The target is an AlpA family transcriptional regulator from Pseudomonadota, or possibly one domain of it. The site lies across a helical stretch carrying its S57, E58, Q61, W62, A64, E65 and A68, and includes the loop from G39 to P42 and a few loop residues nearer the C terminus.

Target sequence: MNPSNSGAPAQRESFLRLPAVEQQTGLKKSAIYAGAKVGRFPQPVRLSRRCVVWRDSEIQQWIAERVAASQAPNATNSGAMLK

The binder is a nanobody, numbered sequentially along its chain rather than by an antibody convention.

Starting sequence: QVQLVESGGGLVQAGGSLRLSCAVSGRTFSAIILGWFRQAPGKEREFVAGIRWVGDSTYVADSAKGRFTISRDNAKNSVYLQMDSLKPEDTALYYCAAITRWRRGLSKDEEDYNYWGQGTQVTVSS

Here is the predicted structure of the unmutated complex.
């Protein structure tokens, strides 16, 4: 859930597997891994050879940042470099 | 593809105050962390303060703790460094810098910052 629900009493970290990350972010597997590789998405945590997870807190922070970025006055078209 | 332009530097007497501004332009949505660094003549560049572009995370280096405050105004695409109780040892070229690769928390390591401004001079006279 979003940071506004972070008022939960427990200060626990939970892990999300790929399907949950896809559901919460709206991204598909390939975009998630490509983003992580180039530093545009949180890095996963490898628990074993075939078990890769993400920290829920990092996914929520990333989502909040994407929402803020979409609402910024200069989000896409400001600056000479972008033209 | 982020540009950073510092302003607000100048000459001030010890005990005085200055507010530095860092205007962020270009792909501002890429900025994750903004930081202030400074370099005094003959010294290595050092971290002063950092702030996350989204959220409430800030950090101020021990040498400036209690005297400097970092803040931001996302509507103006700007980050600020309020410097109070200035000392001659605060004399330096102050740089704004940005990290655009996602990471949690903040960073004091200049090598993590991939975009830099040209700097603004702060001179504190005794």
């Amino acid at each position: 859930m979003n940071p506004s629900n972070s008022g939960a009493p427990a200060q626990r970290e939970s892990f999300l597997r790929l399907p949950a990350v896809e559901q919460q972010t709206g991204l598909k597997k390939s975009a998630i891994y490509a983003g992580a590789k180039v530093g545009r998405f949180p890095q996963p945590v490898r628990l074993s050879r075939r078990c890769v997870v993400w920290r829920d807190s990092e996914i929520q922070q990333w989502i909040a940042e994407r929402v803020a970025a979409s609402q910024a006055p200069n989000a896409t078209n400001s600056g000479a470099m972008l033209k | 593809q982020v540009q950073l332009v510092e302003s607000g530097g100048g000459l001030v007497q010890a005990g005085g105050s200055l507010r530095l501004s860092c205007a962020v332009s270009g792909r501002t949505f890429s900025a994750i962390i903004l930081g202030w660094f400074r370099q005094a003549p003959g010294k290595e560049r050092e971290f002063v303060a950092g702030i996350r572009w989204v959220g409430d995370s800030t950090y101020v280096a021990d040498s400036a703790k209690g005297r400097f405050t970092i803040s931001r105004d996302n509507a103006k695409n700007s980050v600020y460094l309020q410097m109070d109780s200035l000392k001659p040892e605060d004399t330096a070229l102050y740089y704004c810098a940005a990290i655009t690769r996602w990471r949690r928390g903040l960073s004091k390591d200049e090598e993590d910052y991939n975009y830099w401004g040209q700097g603004t001079q702060v001179t504190v006279s005794s």

All structures here are computed, and each outcome reflects how a model judges the interface, not a measurement.

At the outset, W102 in the binder's CDR3 lies against the target's P42, E58, Q61 and W62, hydrogen-bonds to E65, and pairs its backbone with that of G39. Beside it, R101 rests on G39, and R104 forms a salt bridge with E58. From CDR2, R52 forms a salt bridge with E65, while V54 covers E65 and A68. R27 of CDR1 sits near the target's like-charged R40. Each candidate carries changes to the reference, the best design so far, and is compared with it.

The T28V+R101G variant's affinity probably sinks below that of the reference. Position 28 in CDR1 has no steady contact as either residue, but R101 rests on the target's G39, which glycine only grazes. The binder shifts, bringing its I32 onto E65 and its W102 onto R40 while W102 loses Q61. Glycine may also loosen CDR3, although the two changes cannot be separated.

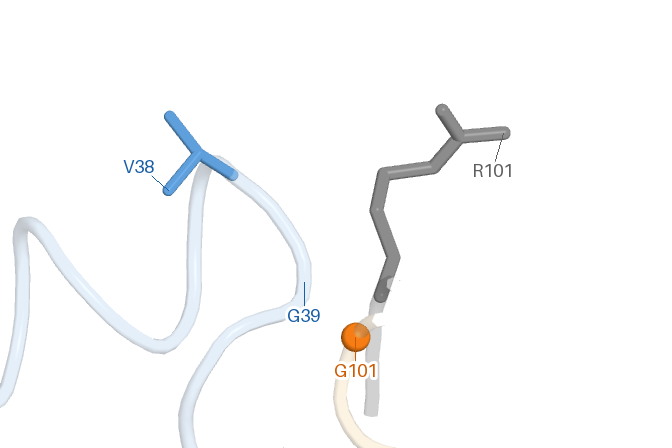
R101G beside the target's V38 and G39, with the old side chain gray, the new one orange and target residues blue. Dashes in these pictures mark polar contacts in a single prediction; the text counts only contacts that most of the models share.

What is modeled next is F29D+G55L, and it appears to enhance binding. F29 in CDR1 only brushes the target's R66 and A69, whereas in the shifted pose D29 forms a salt bridge with R40. In CDR2, leucine replaces a glycine with no steady contact and lies against the target's E65, whose methylene groups can offer a nonpolar surface despite the charged tip. Either contact could contribute, and both changes enter the reference.

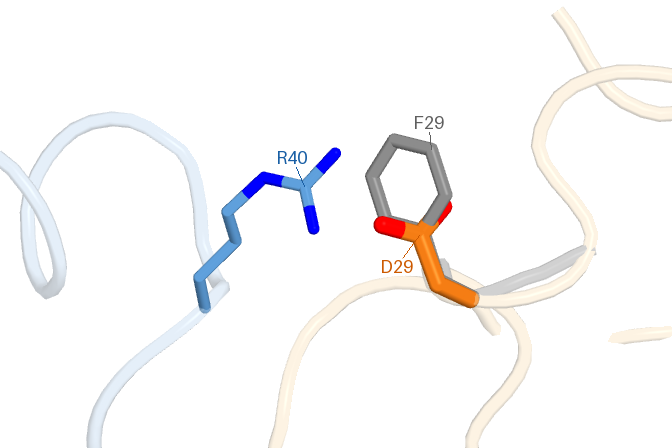
F29D near the target's R40, with the old binder laid onto the new pose.

The L55I+R101P variant is predicted to engage the target far less strongly than the reference does. The old side chains rest on the target's E65 and G39, respectively, and the new ones cannot be placed with confidence. Proline restricts the backbone immediately before the binder's W102 and might disturb its pairing with G39, but isoleucine's earlier branching may also cost something.

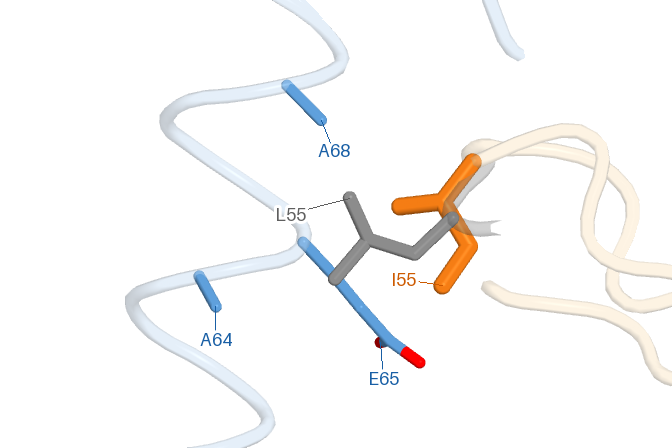
L55I with the target's A64, E65 and A68.

Computed for R104N+G105H: much weaker binding. In the reference, R104 bridges to the target's E13, hydrogen-bonds to S57 and lies along E58, though near the like charge of R55. Its neighbor G105 just touches Q61. The candidate has no reliable pose. Asparagine may be too short to cover the same surface, and histidine adds bulk where the loop had no side chain.

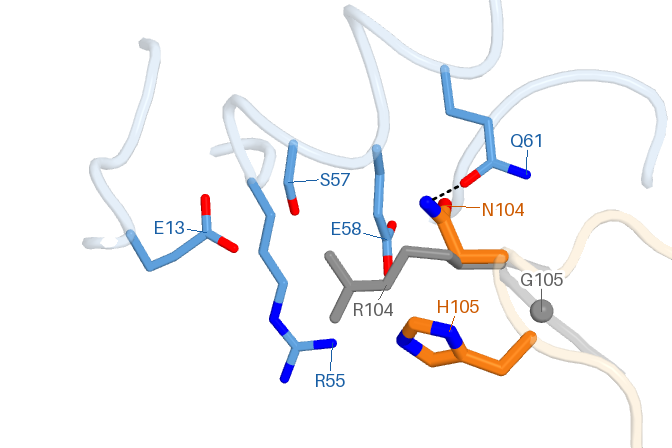
R104N+G105H among the target's E13, R55, S57, E58 and Q61.

From what the model says, R27W+S30A likely diminishes binding. Tryptophan removes a positive charge from the vicinity of the target's R40, but in the shifted pose it only skims T76 and S78. Position 30 barely reaches R40 as serine or alanine. Relieving a repulsion looks sensible, and these contacts do not explain the loss.

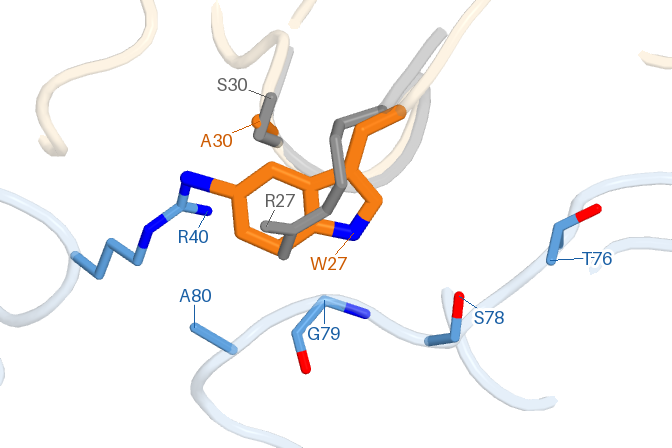
R27W+S30A near the target's R40, T76 and S78, with the old binder laid onto the new pose.

With T100I+R104D, predicted affinity falls far below that of the reference. The binder's T100 has only a glancing contact with G39, while R104 lies between the target's acidic E13 and E58. No dependable pose emerges. A short, negatively charged aspartate would plausibly be repelled there, even with the target's R55 nearby, though isoleucine's share is unknown.

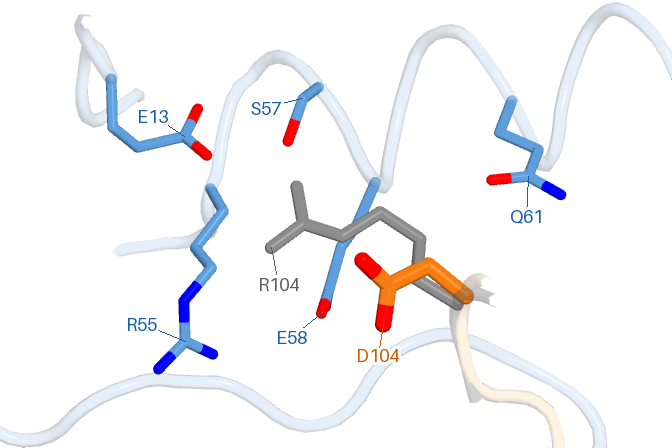
R104D among the target's E13, R55, S57, E58 and Q61, with the variant laid onto the earlier pose.

The combination L55R+R101E+R104N appears in the model to impair binding severely. It replaces side chains that lie against the target's E65, G39 and E58, respectively, and the binder is no longer docked with confidence. Arginine might in principle pair with E65, but nothing shows it doing so. CDR3 meanwhile loses positive charge beside an acidic helix, one possible cause among several.

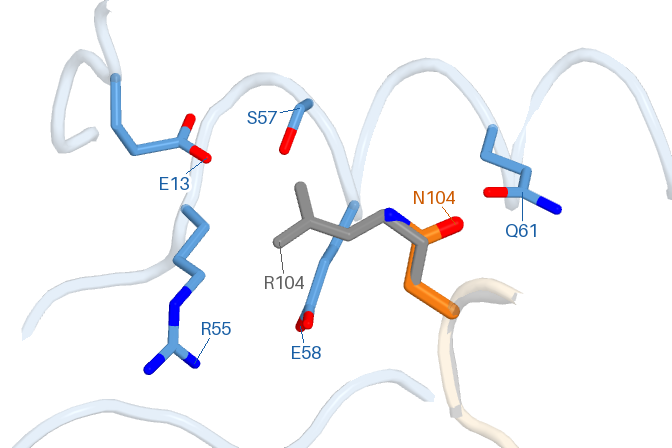
R104N with the target's E13, R55, S57, E58 and Q61, the variant laid onto the earlier pose.

The R27W+R52N+L55I variant is expected to hold the target much less firmly than the reference does. W27 finds no steady contact, and I55 still lies on the target's E65. N52, however, only grazes Q61 and E65, giving up the arginine's salt bridge. As the pose shifts, the binder's V54 leaves A68, while R104 gains packing and a backbone hydrogen bond with Q61. The lost salt bridge is a likely cause, although it is not tested alone.

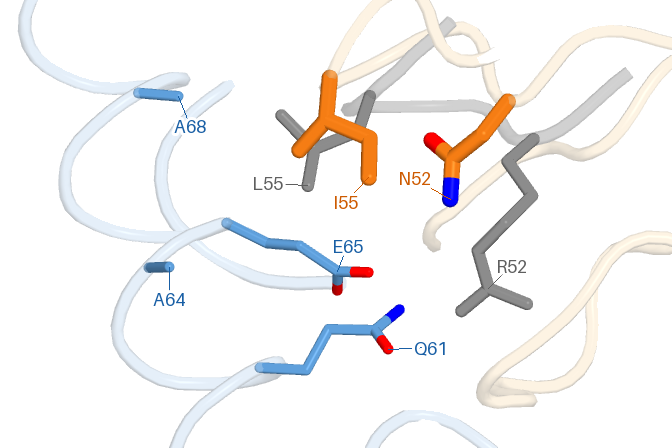
L55I+R52N against the target's Q61, A64, E65 and A68.

Computed for R52H+W102V+R104K: far weaker binding. In the reference, W102 spans the target's F41, P42, E58, Q61 and W62, with hydrogen bonds to G39 and E65. Valine has neither that breadth nor a side-chain donor. Histidine is a short, mostly neutral substitute in R52's salt bridge, and lysine keeps R104's charge without its flat guanidinium group. With no trustworthy pose, these remain possible explanations.

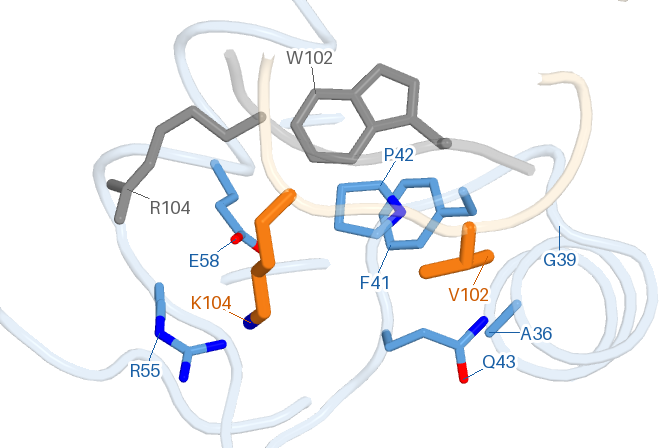
W102V+R104K near the target's G39, F41, P42, R55 and E58, with the variant laid onto the earlier pose.

According to the model, R52Y+W102I likely diminishes binding sharply. Again the pose is uncertain. Tyrosine cannot reproduce R52's charge pairing with the target's E65, and isoleucine cannot reproduce W102's broad ring or its hydrogen bond to the same glutamate. Hydrophobic character alone seems insufficient to replace this pair.

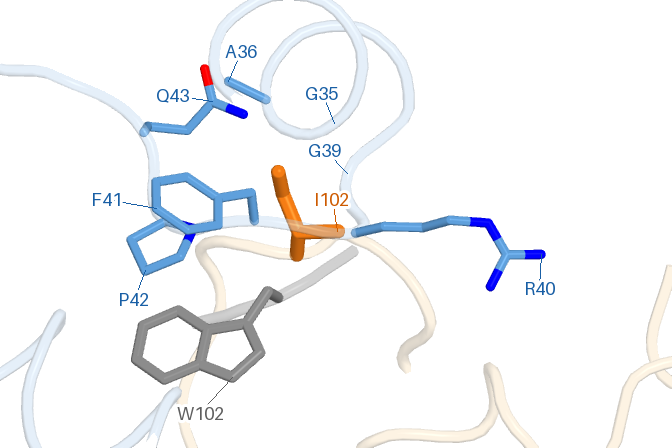
W102I beside the target's G39, R40, F41 and P42, with the variant laid onto the earlier pose.

The S30L+L106I variant's affinity probably rises above that of the reference. Serine in CDR1 hardly reaches the target's R40, whereas leucine settles against it, plausibly using the arginine's long hydrocarbon stem. Position 106 in CDR3 has no steady contact before or after, and W102 loses its contact with the target's F41. Leucine offers the more visible explanation, but an indirect effect of isoleucine is possible. Both changes are carried forward.

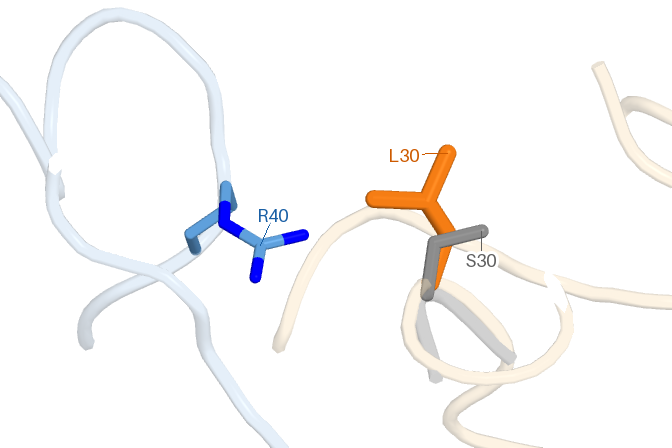
S30L beside the target's R40, with the old binder laid onto the new pose.

As modeled, D29E+S57L appears to impair binding. The salt bridge from D29 to the target's R40 gives way to a backbone hydrogen bond with that residue. The binder's own S57, in CDR2, has no steady contact, and leucine there only brushes Q61. Keeping a charge evidently need not keep its pairing, and the extra methylene may misplace the carboxylate.

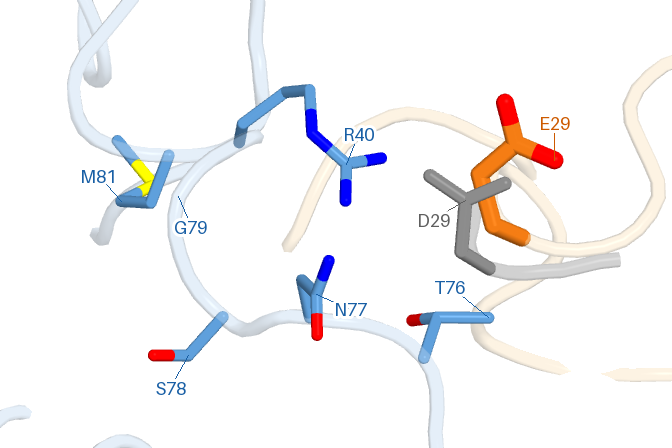
D29E with the target's R40, T76, N77 and S78.

The V54A+R104F variant is predicted to engage the target about as strongly as the reference does, so the reference stays. Alanine keeps the contact with the target's E65 but gives up A68 and A69. Phenylalanine loses arginine's salt bridge to E13 and hydrogen bond to S57, removes the like charge near R55, and lies across S57, E58 and Q61. The binder's R52 also gains contact with Q61. A broad ring may therefore compensate for the lost polar bonds.

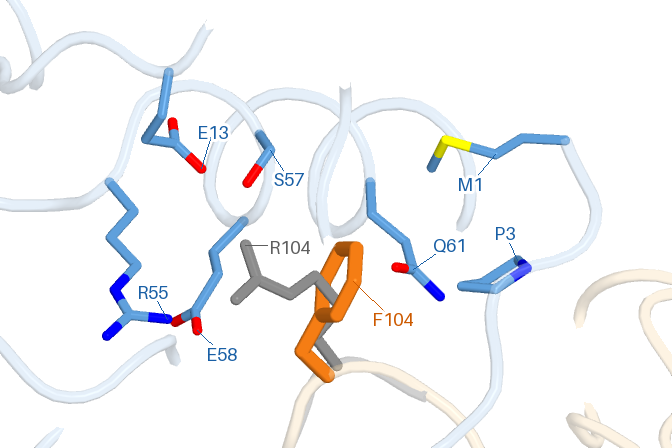
R104F among the target's E13, R55, S57, E58 and Q61.

Computed for L55F+R104Y+G105P: essentially unaltered binding. The binder's F55 extends leucine's contact with E65 to Q61 and A64, Y104 trades arginine's polar bonds for packing on E58 and Q61, and P105 has no steady contact. The pose shifts, with W102 regaining the target's F41 and V54 losing A69. Aromatic residues seem to be accommodated along this helix, but the set brings no net gain and is not kept.

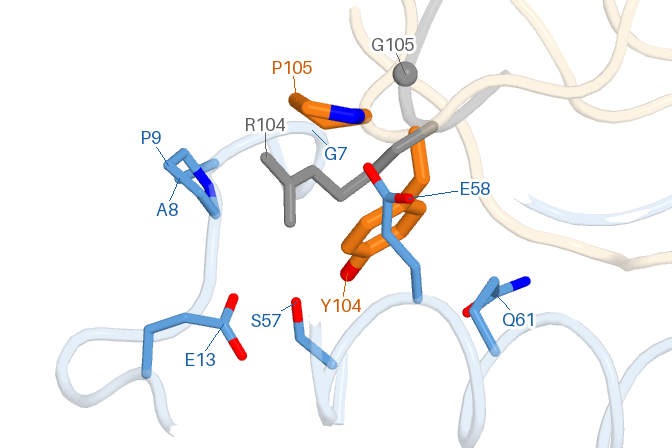
R104Y+G105P near the target's E13, S57, E58 and Q61.

The model suggests that S57T+R104F has little effect on binding. The binder's position 57 remains without a steady partner. F104 again exchanges arginine's polar bonds for packing on the target's S57, E58 and Q61, this time also reaching P3. R52 gains Q61 and L55 gains A64. The reference stands, and this further tie suggests that position 104 can do without a charge.

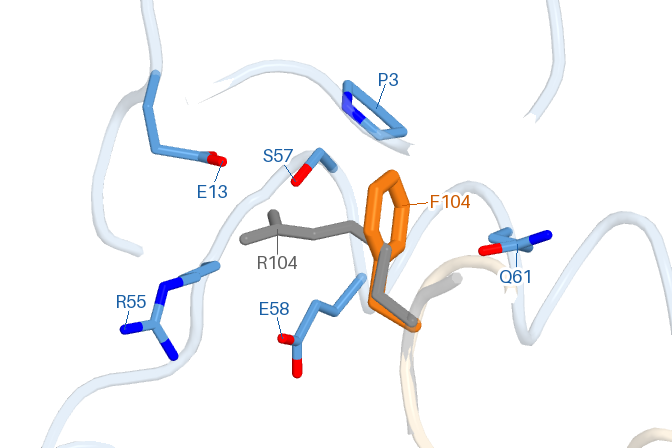
R104F with the target's P3, E13, R55, S57, E58 and Q61.

The V54A+R104F+G105S variant's predicted affinity climbs above that of the reference. A54 again retains only the target's E65, and F104 covers S57, E58 and Q61, now with a backbone hydrogen bond to Q61. R52 gains Q61 and L55 gains A64. Because V54A+R104F alone is level with the same reference, the difference points to G105S in this setting. Serine has no steady target contact, so it may act by steadying the loop beside F104. All three changes are adopted.

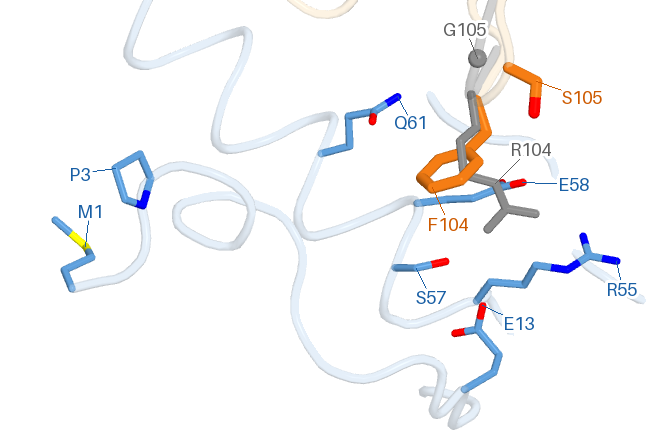
R104F+G105S among the target's E13, R55, S57, E58 and Q61.

In the model, D29R+F104I appears to weaken binding. By now D29 only brushes the target's R40 and N77, and arginine likewise grazes R40, bringing a like charge near it. I104 preserves the packing on E58 and Q61 and the backbone hydrogen bond, but misses the target's S57, while R52 loses Q61. Reduced coverage, repulsion or both could be responsible.

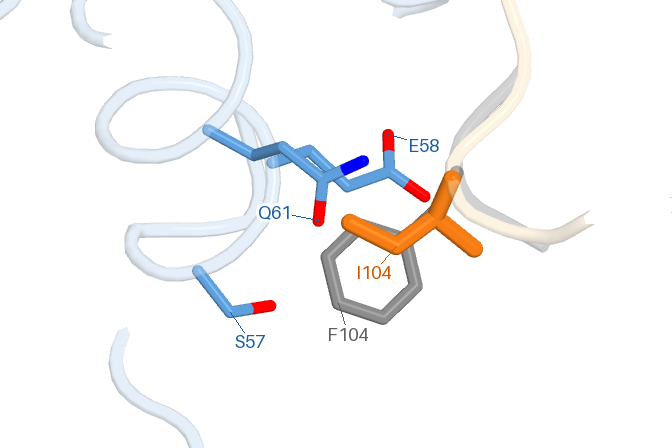
F104I against the target's S57, E58 and Q61.

The W102F+F104N variant is predicted to bind far less strongly than the reference does. F102 keeps tryptophan's packing partners and backbone pairing with the target's G39, and adds F41, but it has no ring NH to donate to E65. N104 lies only on E58, losing the target's S57 and Q61, and the binder's L55 leaves A64. The missing hydrogen bonds and reduced helix coverage could each matter.

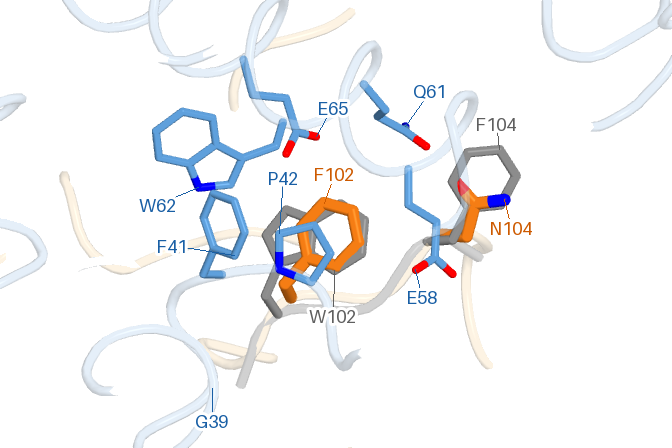
W102F+F104N with the target's G39, F41, P42, E58, Q61, W62 and E65.

The best design overall carries F29D+S30L+V54A+G55L+R104F+G105S+L106I. Its interface is modeled with confidence, and its predicted binding is far stronger than that of the starting nanobody.

Final sequence: QVQLVESGGGLVQAGGSLRLSCAVSGRTDLAIILGWFRQAPGKEREFVAGIRWALDSTYVADSAKGRFTISRDNAKNSVYLQMDSLKPEDTALYYCAAITRWRFSISKDEEDYNYWGQGTQVTVSS

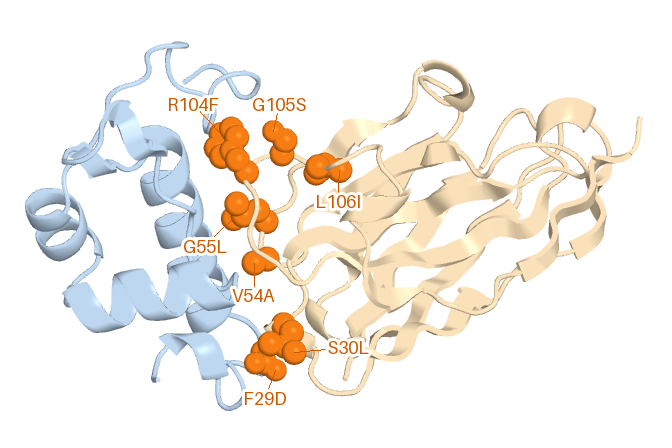
The whole final complex, with the target pale blue, the binder pale orange and side chains that differ from the start as orange spheres.

For this target, the predictions favor a binder whose CDR2 and CDR3 cover the helix from S57 to E65. Tryptophan at binder position 102 joins that helix to the G39–P42 loop, combining broad packing with hydrogen bonds to G39 and E65. Arginine at 52 supplies a salt bridge to E65 and rests on Q61. Every candidate replacing either residue fares much worse, although always with other changes present.

Around this pair, the models favor nonpolar surface against the target's polar side chains: leucine at binder position 55 over Q61, A64 and E65, and phenylalanine at 104 over S57, E58 and Q61. Arginine or tyrosine also appears workable at 104, and alanine suffices at 54. Serine at 105 seems to help indirectly alongside A54 and F104. In CDR1, aspartate at 29 and leucine at 30 each arrive in an improved candidate with a contact to the target's R40, though neither is a firm part of the final interface.

The predictions argue against losing the charge at binder position 52, shrinking the ring at 102, or putting short polar or acidic side chains at 104. More tentatively, they also disfavor glycine, proline or glutamate in place of the binder's R101, and glutamate or arginine in place of its D29.